The target is a DUF1905 domain-containing protein from Parasphingorhabdus.

Target sequence: MSNHAYMITNELWTWTSENRRGNYHFLSVPDDIEKEIRTHAAVRRLELGLPTKRGWGAVKVEATIGKTVWQTSMFPGIDENAYVLPVKASVRKAEGIVVGNKVSCKLELL

Starting nanobody, numbered sequentially along the chain: QVQLQESGGGTVQPGGSLKLSCSAAPELISIEYNLGWFRQAPGQEREFVAGINGFGGRTYYADSVKGRFTISRDNAMNAVYLQMNSVKAEDTAVYYCAAWSIFASGTDASDADYWGQGTQVTVSS

Computed backbone of the complex, before any changes:
Amino acid sequence: MSNHAYMITNELWTWTSENRRGNYHFLSVPDDIEKEIRTHAAVRRLELGLPTKRGWGAVKVEATIGKTVWQTSMFPGIDENAYVLPVKASVRKAEGIVVGNKVSCKLELL
Amino acid sequence: QVQLQESGGGTVQPGGSLKLSCSAAPELISIEYNLGWFRQAPGQEREFVAGINGFGGRTYYADSVKGRFTISRDNAMNAVYLQMNSVKAEDTAVYYCAAWSIFASGTDASDADYWGQGTQVTVSS
């Protein structure tokens, strides 16, 4: 099966947990792109003869921003059924991106 | 070192209720980990019961417990709870607290990174 690539462009935003003392950075995944990715992941499992797998809603992806490639997951966020993609500090440093920048990211199913 | 510790197990009558608690190390109360419960009856494999994700608190349930069990978390107490209502004889098992990284795609036991020691729940009249 061919590997599908998806492009998103959104503003990098930050979220700080009140009780986790953590600060996280995300790109929002547009609803139509998120649905397409999840549908392809489900179809790939059927084509491989794999059973339906109960899961967390997370989808493993390879992400590319600029020259930096890394593996992560997109997963359900806080608001409605919006999915989010975490962008770890090493990627932000390598690509010189900060909160408020519009960032283009390629996503490929793993 | 102990990362997850269960409590609250015991004997309960059919149709009764029981609340299990899991104390989690602070580093497991983060976006990077999903938390939840498995159970294992004698002669059976460990099976997923319920889970709660680290970001947003979305909950997940096995079909066999949906509508009867409720998972919740208290972030201030670093705790995850399993409220077991309308219990049945089939709920008798050792209950385990577990943690999965955000990279886990499924709720299989093989995907969990951390486990508690287990607490026995016995449903008997």
């Amino acid at each position: 099966m061919s590997n599908h690539a998806y492009m998103i462009t959104n503003e990098l935003w930050t979220w700080t947990s009140e009780n986790r003392r953590g600060n996280y950075h995300f790109l929002s995944v547009p609803d139509d792109i998120e649905k397409e990715i999840r549908t392809h992941a489900a179809v790939r499992r059927l084509e491989l003869g794999l059973p339906t797998k109960r899961g967390w809603g997370a989808v493993k992806v390879e992400a590319t921003i600029g020259k930096t490639v890394w593996q992560t997951s997109m997963f359900p966020g806080i608001d409605e059924n919006a999915y989010v993609l975490p962008v770890k500090a090493s990627v932000r440093k390598a690509e010189g991106i900060v909160v408020g920048n519009k960032v283009s990211c390629k996503l490929e199913l793993l | 070192q102990v990362q997850l510790q269960e409590s609250g197990g015991g004997t309960v009558q059919p149709g009764g209720s029981l609340k299990l608690s899991c104390s989690a190390a602070p580093e497991l109360i983060s976006i990077e980990y999903n938390l939840g419960w498995f159970r294992q009856a004698p002669g059976q494999e460990r099976e997923f019961v319920a889970g709660i994700n680290g970001f947003g608190g979305r909950t997940y349930y096995a079909d066999s417990v949906k509508g009867r069990f409720t998972i919740s978390r208290d972030n201030a107490m670093n705790a995850v709870y399993l409220q077991m209502n309308s219990v049945k004889a089939e709920d008798t098992a050792v209950y385990y607290c577990a943690a999965w990284s955000i990279f886990a795609s499924g709720t299989d036991a093989s995907d969990a990174d951390y486990w508690g020691q287990g607490t026995q729940v016995t449903v008997s009249s």

Every structure and binding effect described here is a computer prediction, not a measurement.

What does G51M/I102P, in the binder's CDR2 and CDR3, do to the starting design?

Result: Predicted affinity is lower, and the mutant cannot be placed reliably on the target. Binder G51 only grazes target W56, while I102 rests against target F75. Methionine adds bulk and proline constrains the backbone, so either could disturb the fit.

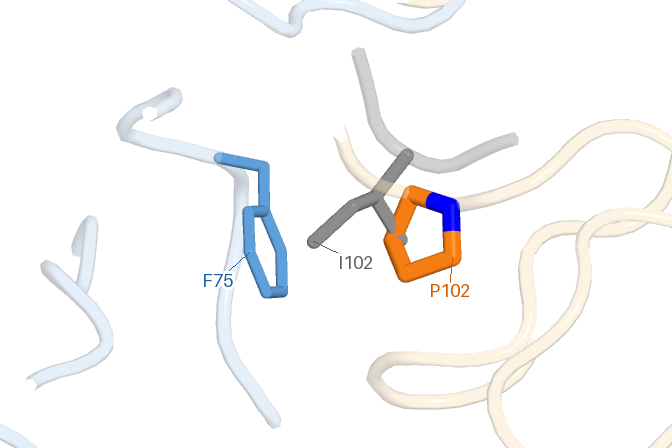
I102P is overlaid on the earlier design's pose beside target F75, with the old side chain gray, the new one orange and target residues blue. Only one of the repeated predictions is pictured each time, with dashes for its possible hydrogen bonds; the discussion ignores those that don't recur across predictions.

How does F55V/G106Y, in the same two loops, compare with the start?

Result: It is a poorer predicted binder, with no dependable docking. Binder F55 lies against a largely hydrophobic patch of target W15, F26, F75, G77, I78 and V84, which valine may be too small to cover. Tyrosine could also crowd target R54, G55 and W56, which binder G106 skims.

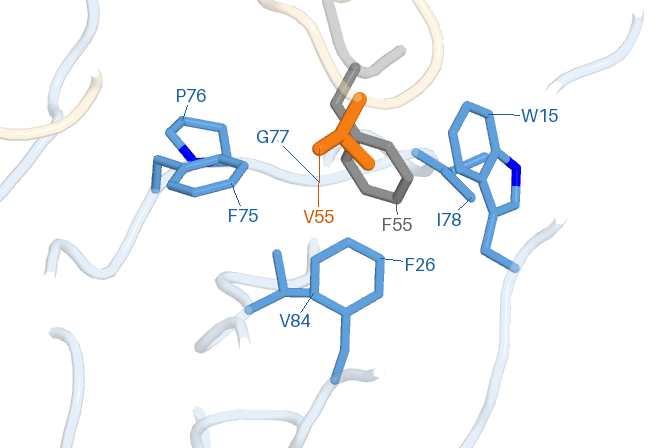
F55V is shown with target W15, F26, F75 and I78.

What happens with G56I in CDR2 and W100L in CDR3?

Result: Computed binding goes down, and the binding mode becomes uncertain. Binder W100 sits against target W56, and leucine offers less surface than its broad ring. Isoleucine also restricts a flexible glycine position at the edge of target I78.

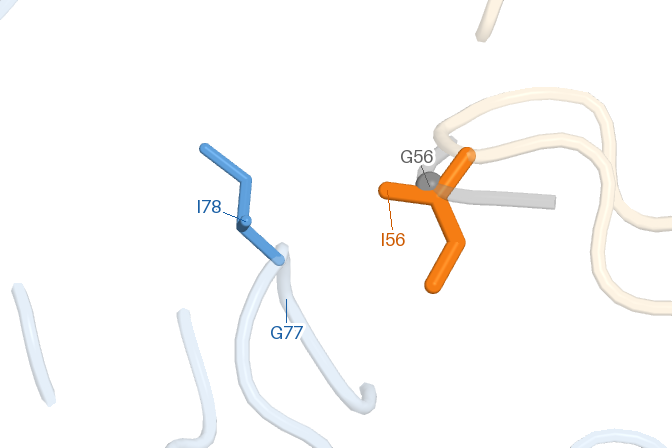
G56I is shown beside target G77 and I78.

How does the binder respond to F55H/T107D?

Result: The pair is computed to be unfavorable and gives no trustworthy pose. Histidine brings polarity to the hydrophobic patch under binder F55, and aspartate puts a charge where CDR3's T107 meets target G55 and W56. Either could be costly to shield from water.

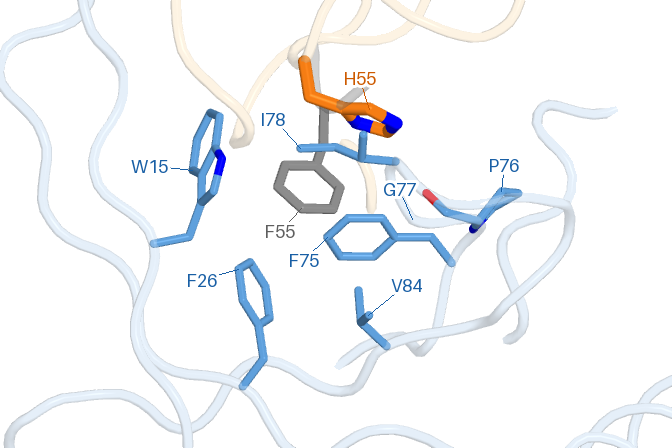
F55H is overlaid on the earlier design's pose near target W15, F26, F75 and I78.

What is the effect of F55L/F103A?

Result: These mutations are predicted to weaken binding, leaving the complex poorly defined. Leucine keeps binder position 55 hydrophobic but gives up the flat ring. Alanine removes most of CDR3's F103, which lightly brushes target T72 and S73. Their effects cannot be separated.

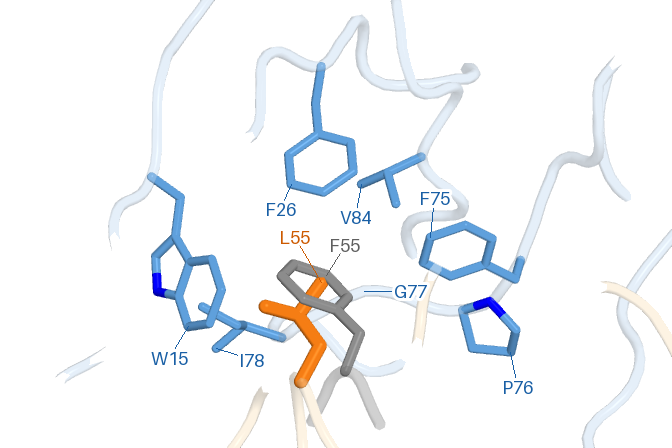
F55L is shown among target W15, F26, F75 and V84.

What does I29L/S30T do in CDR1?

Result: Predicted affinity is about the same, so the starting design remains the current lead. Neither original residue has a lasting contact with the target. Now binder L29 grazes target N19, T30 leans on target R21, and binder N75 gains a hydrogen bond to target E18. These peripheral contacts apparently add little.

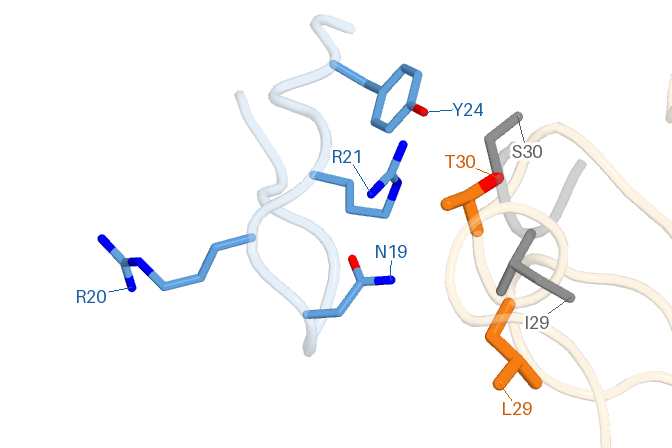
I29L and S30T are shown near target N19, R20, R21 and Y24.

How does F55Y/S105R fare?

Result: Computed binding falls, and no reliable pose emerges. Tyrosine keeps the ring at binder position 55 but adds a hydroxyl to a greasy site. CDR3's S105 lies close to target K53, R54 and K60, whose positive charges could repel an arginine.

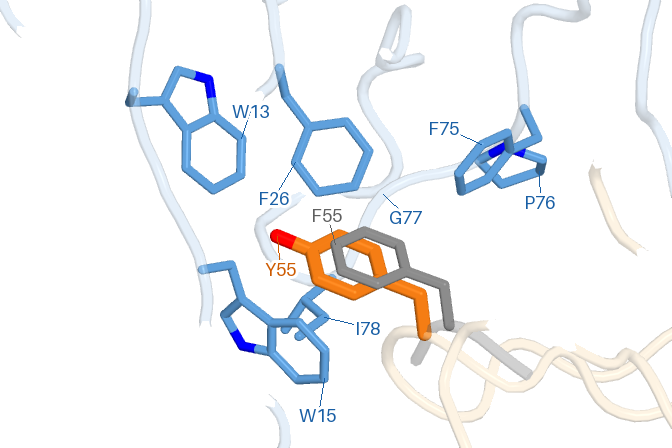
F55Y is shown with target W13, W15, F26 and F75.

What follows from G51A/G56E, both in CDR2?

Result: The mutant is a poorer predicted binder whose position on the target is unclear. The binder's two glycines make only glancing contact, with target W56 and I78 respectively, so lost contacts hardly explain this. The loop may need glycine's compactness or backbone freedom at one or both positions.

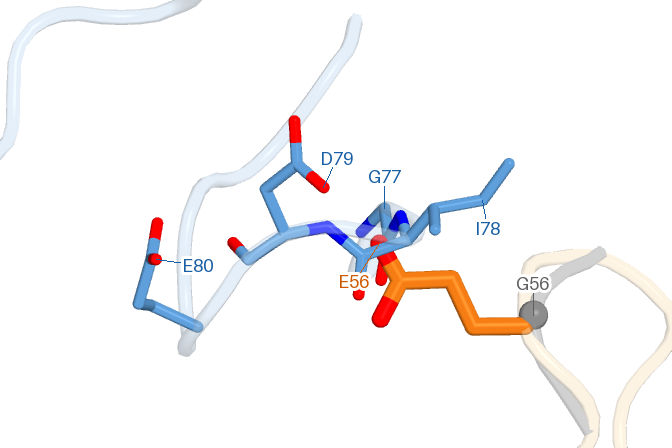
G56E is overlaid on the earlier design's pose beside target I78, D79 and E80.

What does N53R in CDR2 do together with I102V in CDR3?

Result: Predicted affinity is much higher, and this mutant becomes the current lead. Binder N53 hardly reaches target W56 and P76. Arginine lies along both, hydrogen-bonds to the P76 backbone and forms a salt bridge with target E80, making use of both its length and its charge. V102 keeps isoleucine's contact with target F75.

Elsewhere, binder F103 settles against target S73 and binder S105 gains a backbone-to-backbone hydrogen bond with target W56, while binder R58 leaves target P76. The new arginine is a plausible source of the gain, but neither mutation is tested alone.

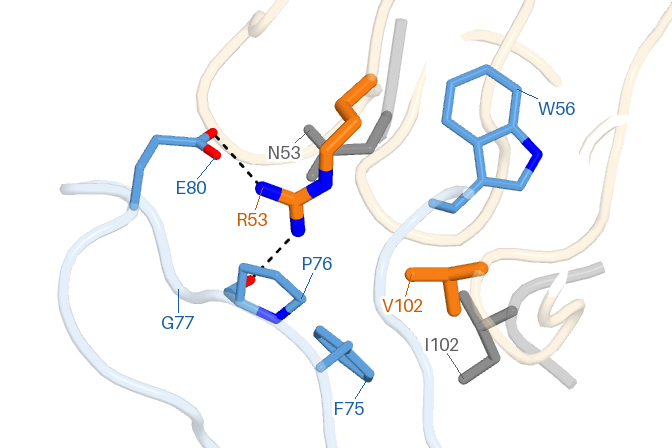
N53R and I102V are shown with target W56, F75, P76 and E80.

What happens when Y60F/T107L is added to the current lead?

Result: The pair is predicted to strengthen binding and is carried forward. In CDR2, binder F60 stays against target W56 without tyrosine's hydroxyl. L107 keeps threonine's contacts with target G55 and W56 and extends to R54. More nonpolar surface along this target loop may help, though the credit belongs to the pair.

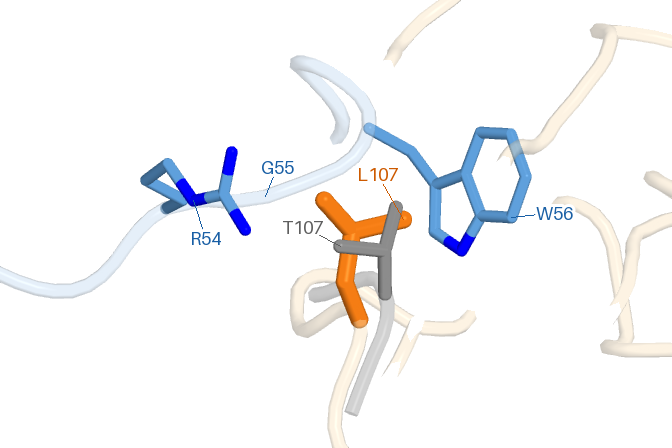
T107L is shown against target R54, G55 and W56.

How does F60L/L107I, at the same two positions, compare?

Result: Computed binding goes down. Both new side chains touch the same target residues as before, but hydrogen bonds are lost from binder E32 to target Y24 and from the binder's G106 backbone to target W56. Losing the ring at 60, or branching closer to the backbone at 107, may shift how the binder sits.

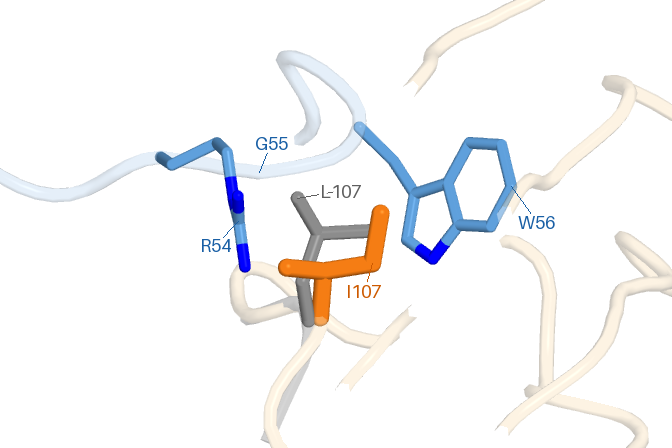
L107I is shown against target R54, G55 and W56.

What is the effect of E32D in CDR1 with F55I in CDR2?

Result: Predicted affinity is lower than the current lead's. Binder D32 preserves glutamate's hydrogen bond and contact with target Y24. Binder I55 still meets target F75, G77 and I78 but no longer reaches W15 and F26. That loss is the likelier cause, and a new contact between binder F103 and target F75 does not make up for it.

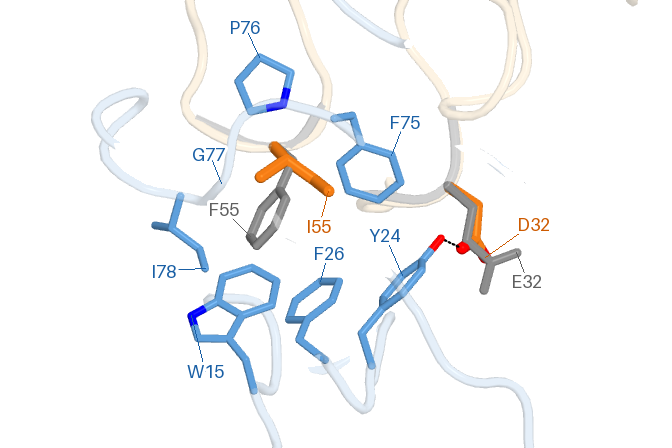
E32D and F55I are shown with target W15, Y24, F26 and F75.

What happens when F55I is paired with I29F?

Result: This combination is also computed to be unfavorable. Binder I55 again loses target W15 and F26, while F29 merely skims target N19 and R21. The binder's P26 backbone gains a hydrogen bond to target R21, and binder F103 again reaches target F75. The same loss beside a different partner suggests that isoleucine covers too little of the patch.

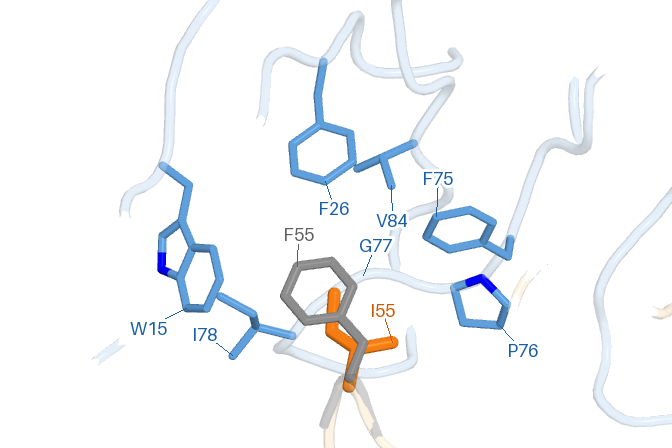
F55I is shown among target W15, F26, F75 and I78.

How does the current lead respond to R58K in CDR2 and G106I in CDR3?

Result: Computed binding drops sharply, and the mutant has no credible pose. In the current lead, binder R58 rests on target E80 and the G106 backbone hydrogen-bonds to target W56. Lysine keeps the charge, so a bulky isoleucine disrupting that close backbone approach is the stronger suspect, though this is unproven.

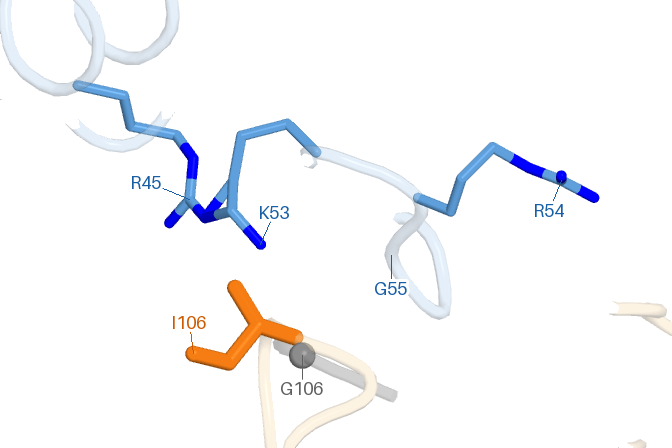
G106I is shown near target R45, K53, R54 and G55.

What does F103Y do on its own?

Result: Predicted affinity is essentially unchanged, and the mutation is not kept. Like phenylalanine, binder Y103 lies against target T72, S73 and P86 and hydrogen-bonds to S73 through its backbone. It also reaches target F75, to no evident benefit.

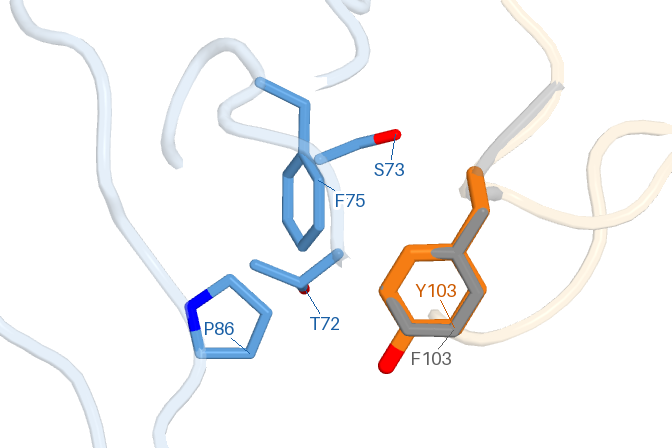
F103Y is shown with target T72, S73, F75 and P86.

And what does F103L do on its own?

Result: The mutant is a better predicted binder and becomes the current lead. Binder L103 gives up target T72 and P86, lies against S73 and F75, and hydrogen-bonds through its backbone to target K60 as well as S73. Tyrosine also reaches F75, so that contact alone is an unlikely explanation. The smaller leucine may let the backbone settle into a better bonding position.

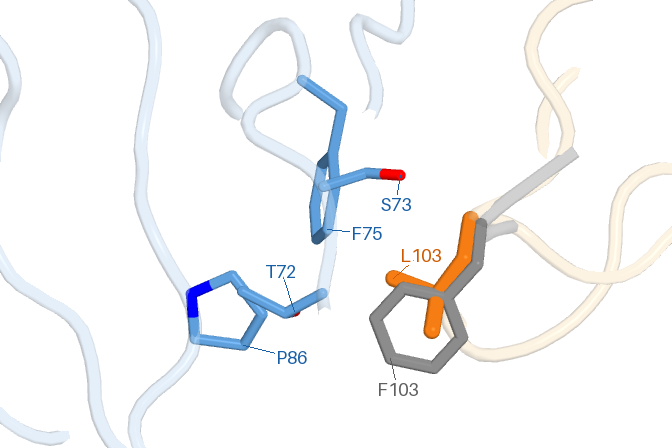
F103L is shown with target T72, S73, F75 and P86.

How does L107Y compare with the current lead?

Result: Computed binding stays about level, so leucine is retained. Binder Y107 covers target R54, G55 and W56 just as leucine does, but the backbone-to-backbone hydrogen bond with R54 disappears. The site seems to have room for a ring without rewarding it.

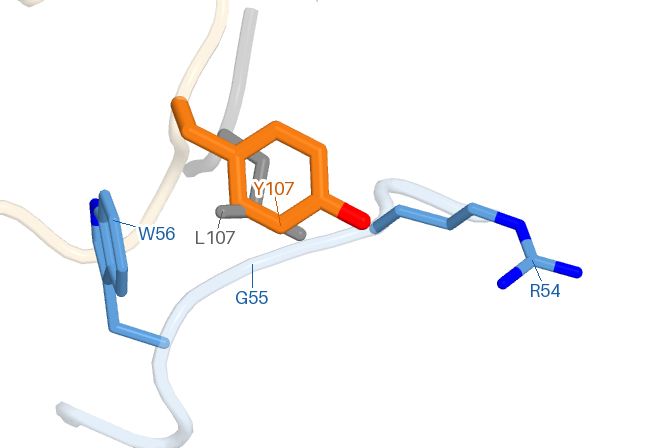
L107Y is shown against target R54, G55 and W56.

What follows from P26A in CDR1 and V102G in CDR3?

Result: The pair is predicted to weaken binding greatly, and no convincing complex forms. Binder P26 only brushes target R21, whereas V102 sits on target F75. Glycine removes that hydrophobic side chain and may loosen CDR3, although losing proline's rigidity could also matter.

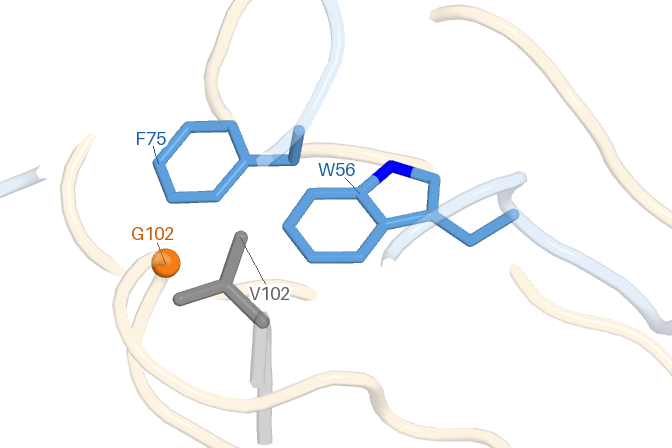
V102G is shown near target W56 and F75.

The best design overall carries N53R/Y60F/I102V/F103L/T107L. Its predicted affinity is much higher than that of the start, and its interface is modelled with confidence.

Final sequence: QVQLQESGGGTVQPGGSLKLSCSAAPELISIEYNLGWFRQAPGQEREFVAGIRGFGGRTFYADSVKGRFTISRDNAMNAVYLQMNSVKAEDTAVYYCAAWSVLASGLDASDADYWGQGTQVTVSS

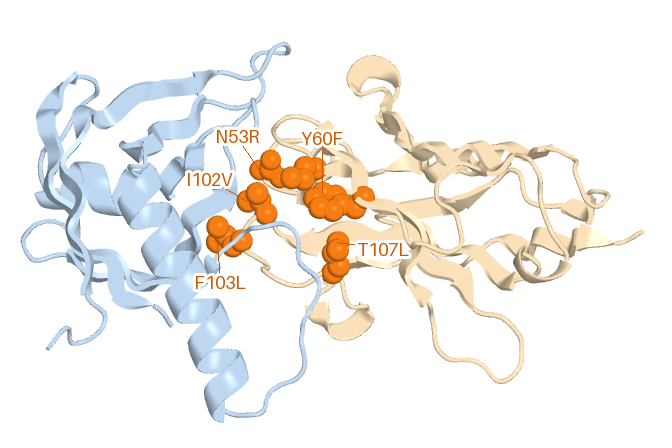
The whole final complex is shown with the target pale blue, the binder pale orange and side chains that differ from the start as orange spheres.

For this target, the predictions favor covering two main regions. One is the hydrophobic patch around target W15, F26 and F75. It suits phenylalanine at binder position 55, flanked by I31, a small branched side chain such as valine at 102, and leucine rather than an aromatic ring at 103. The other is the target loop from R54 to W56. Binder N34, R53, F60 and W100 gather around its tryptophan, F48 meets its arginine, and leucine or tyrosine at 107 lies along it.

Polar contacts complete the modelled fit. Binder R53 pairs with target E80 and D111 with target K53, while binder E32 hydrogen-bonds to target Y24 and N78 to target R21. The CDR3 backbone at 103 and 105 to 107 bonds to target S73, K60, W56 and R54.

The predictions argue against replacing binder F55, replacing the binder's glycines at 51, 56 and 106, shrinking W100 or F60, putting proline or glycine at 102, and introducing arginine at 105 or aspartate at 107. All of these warnings come from paired mutations, so they are less certain for any single position than the preference for leucine at 103.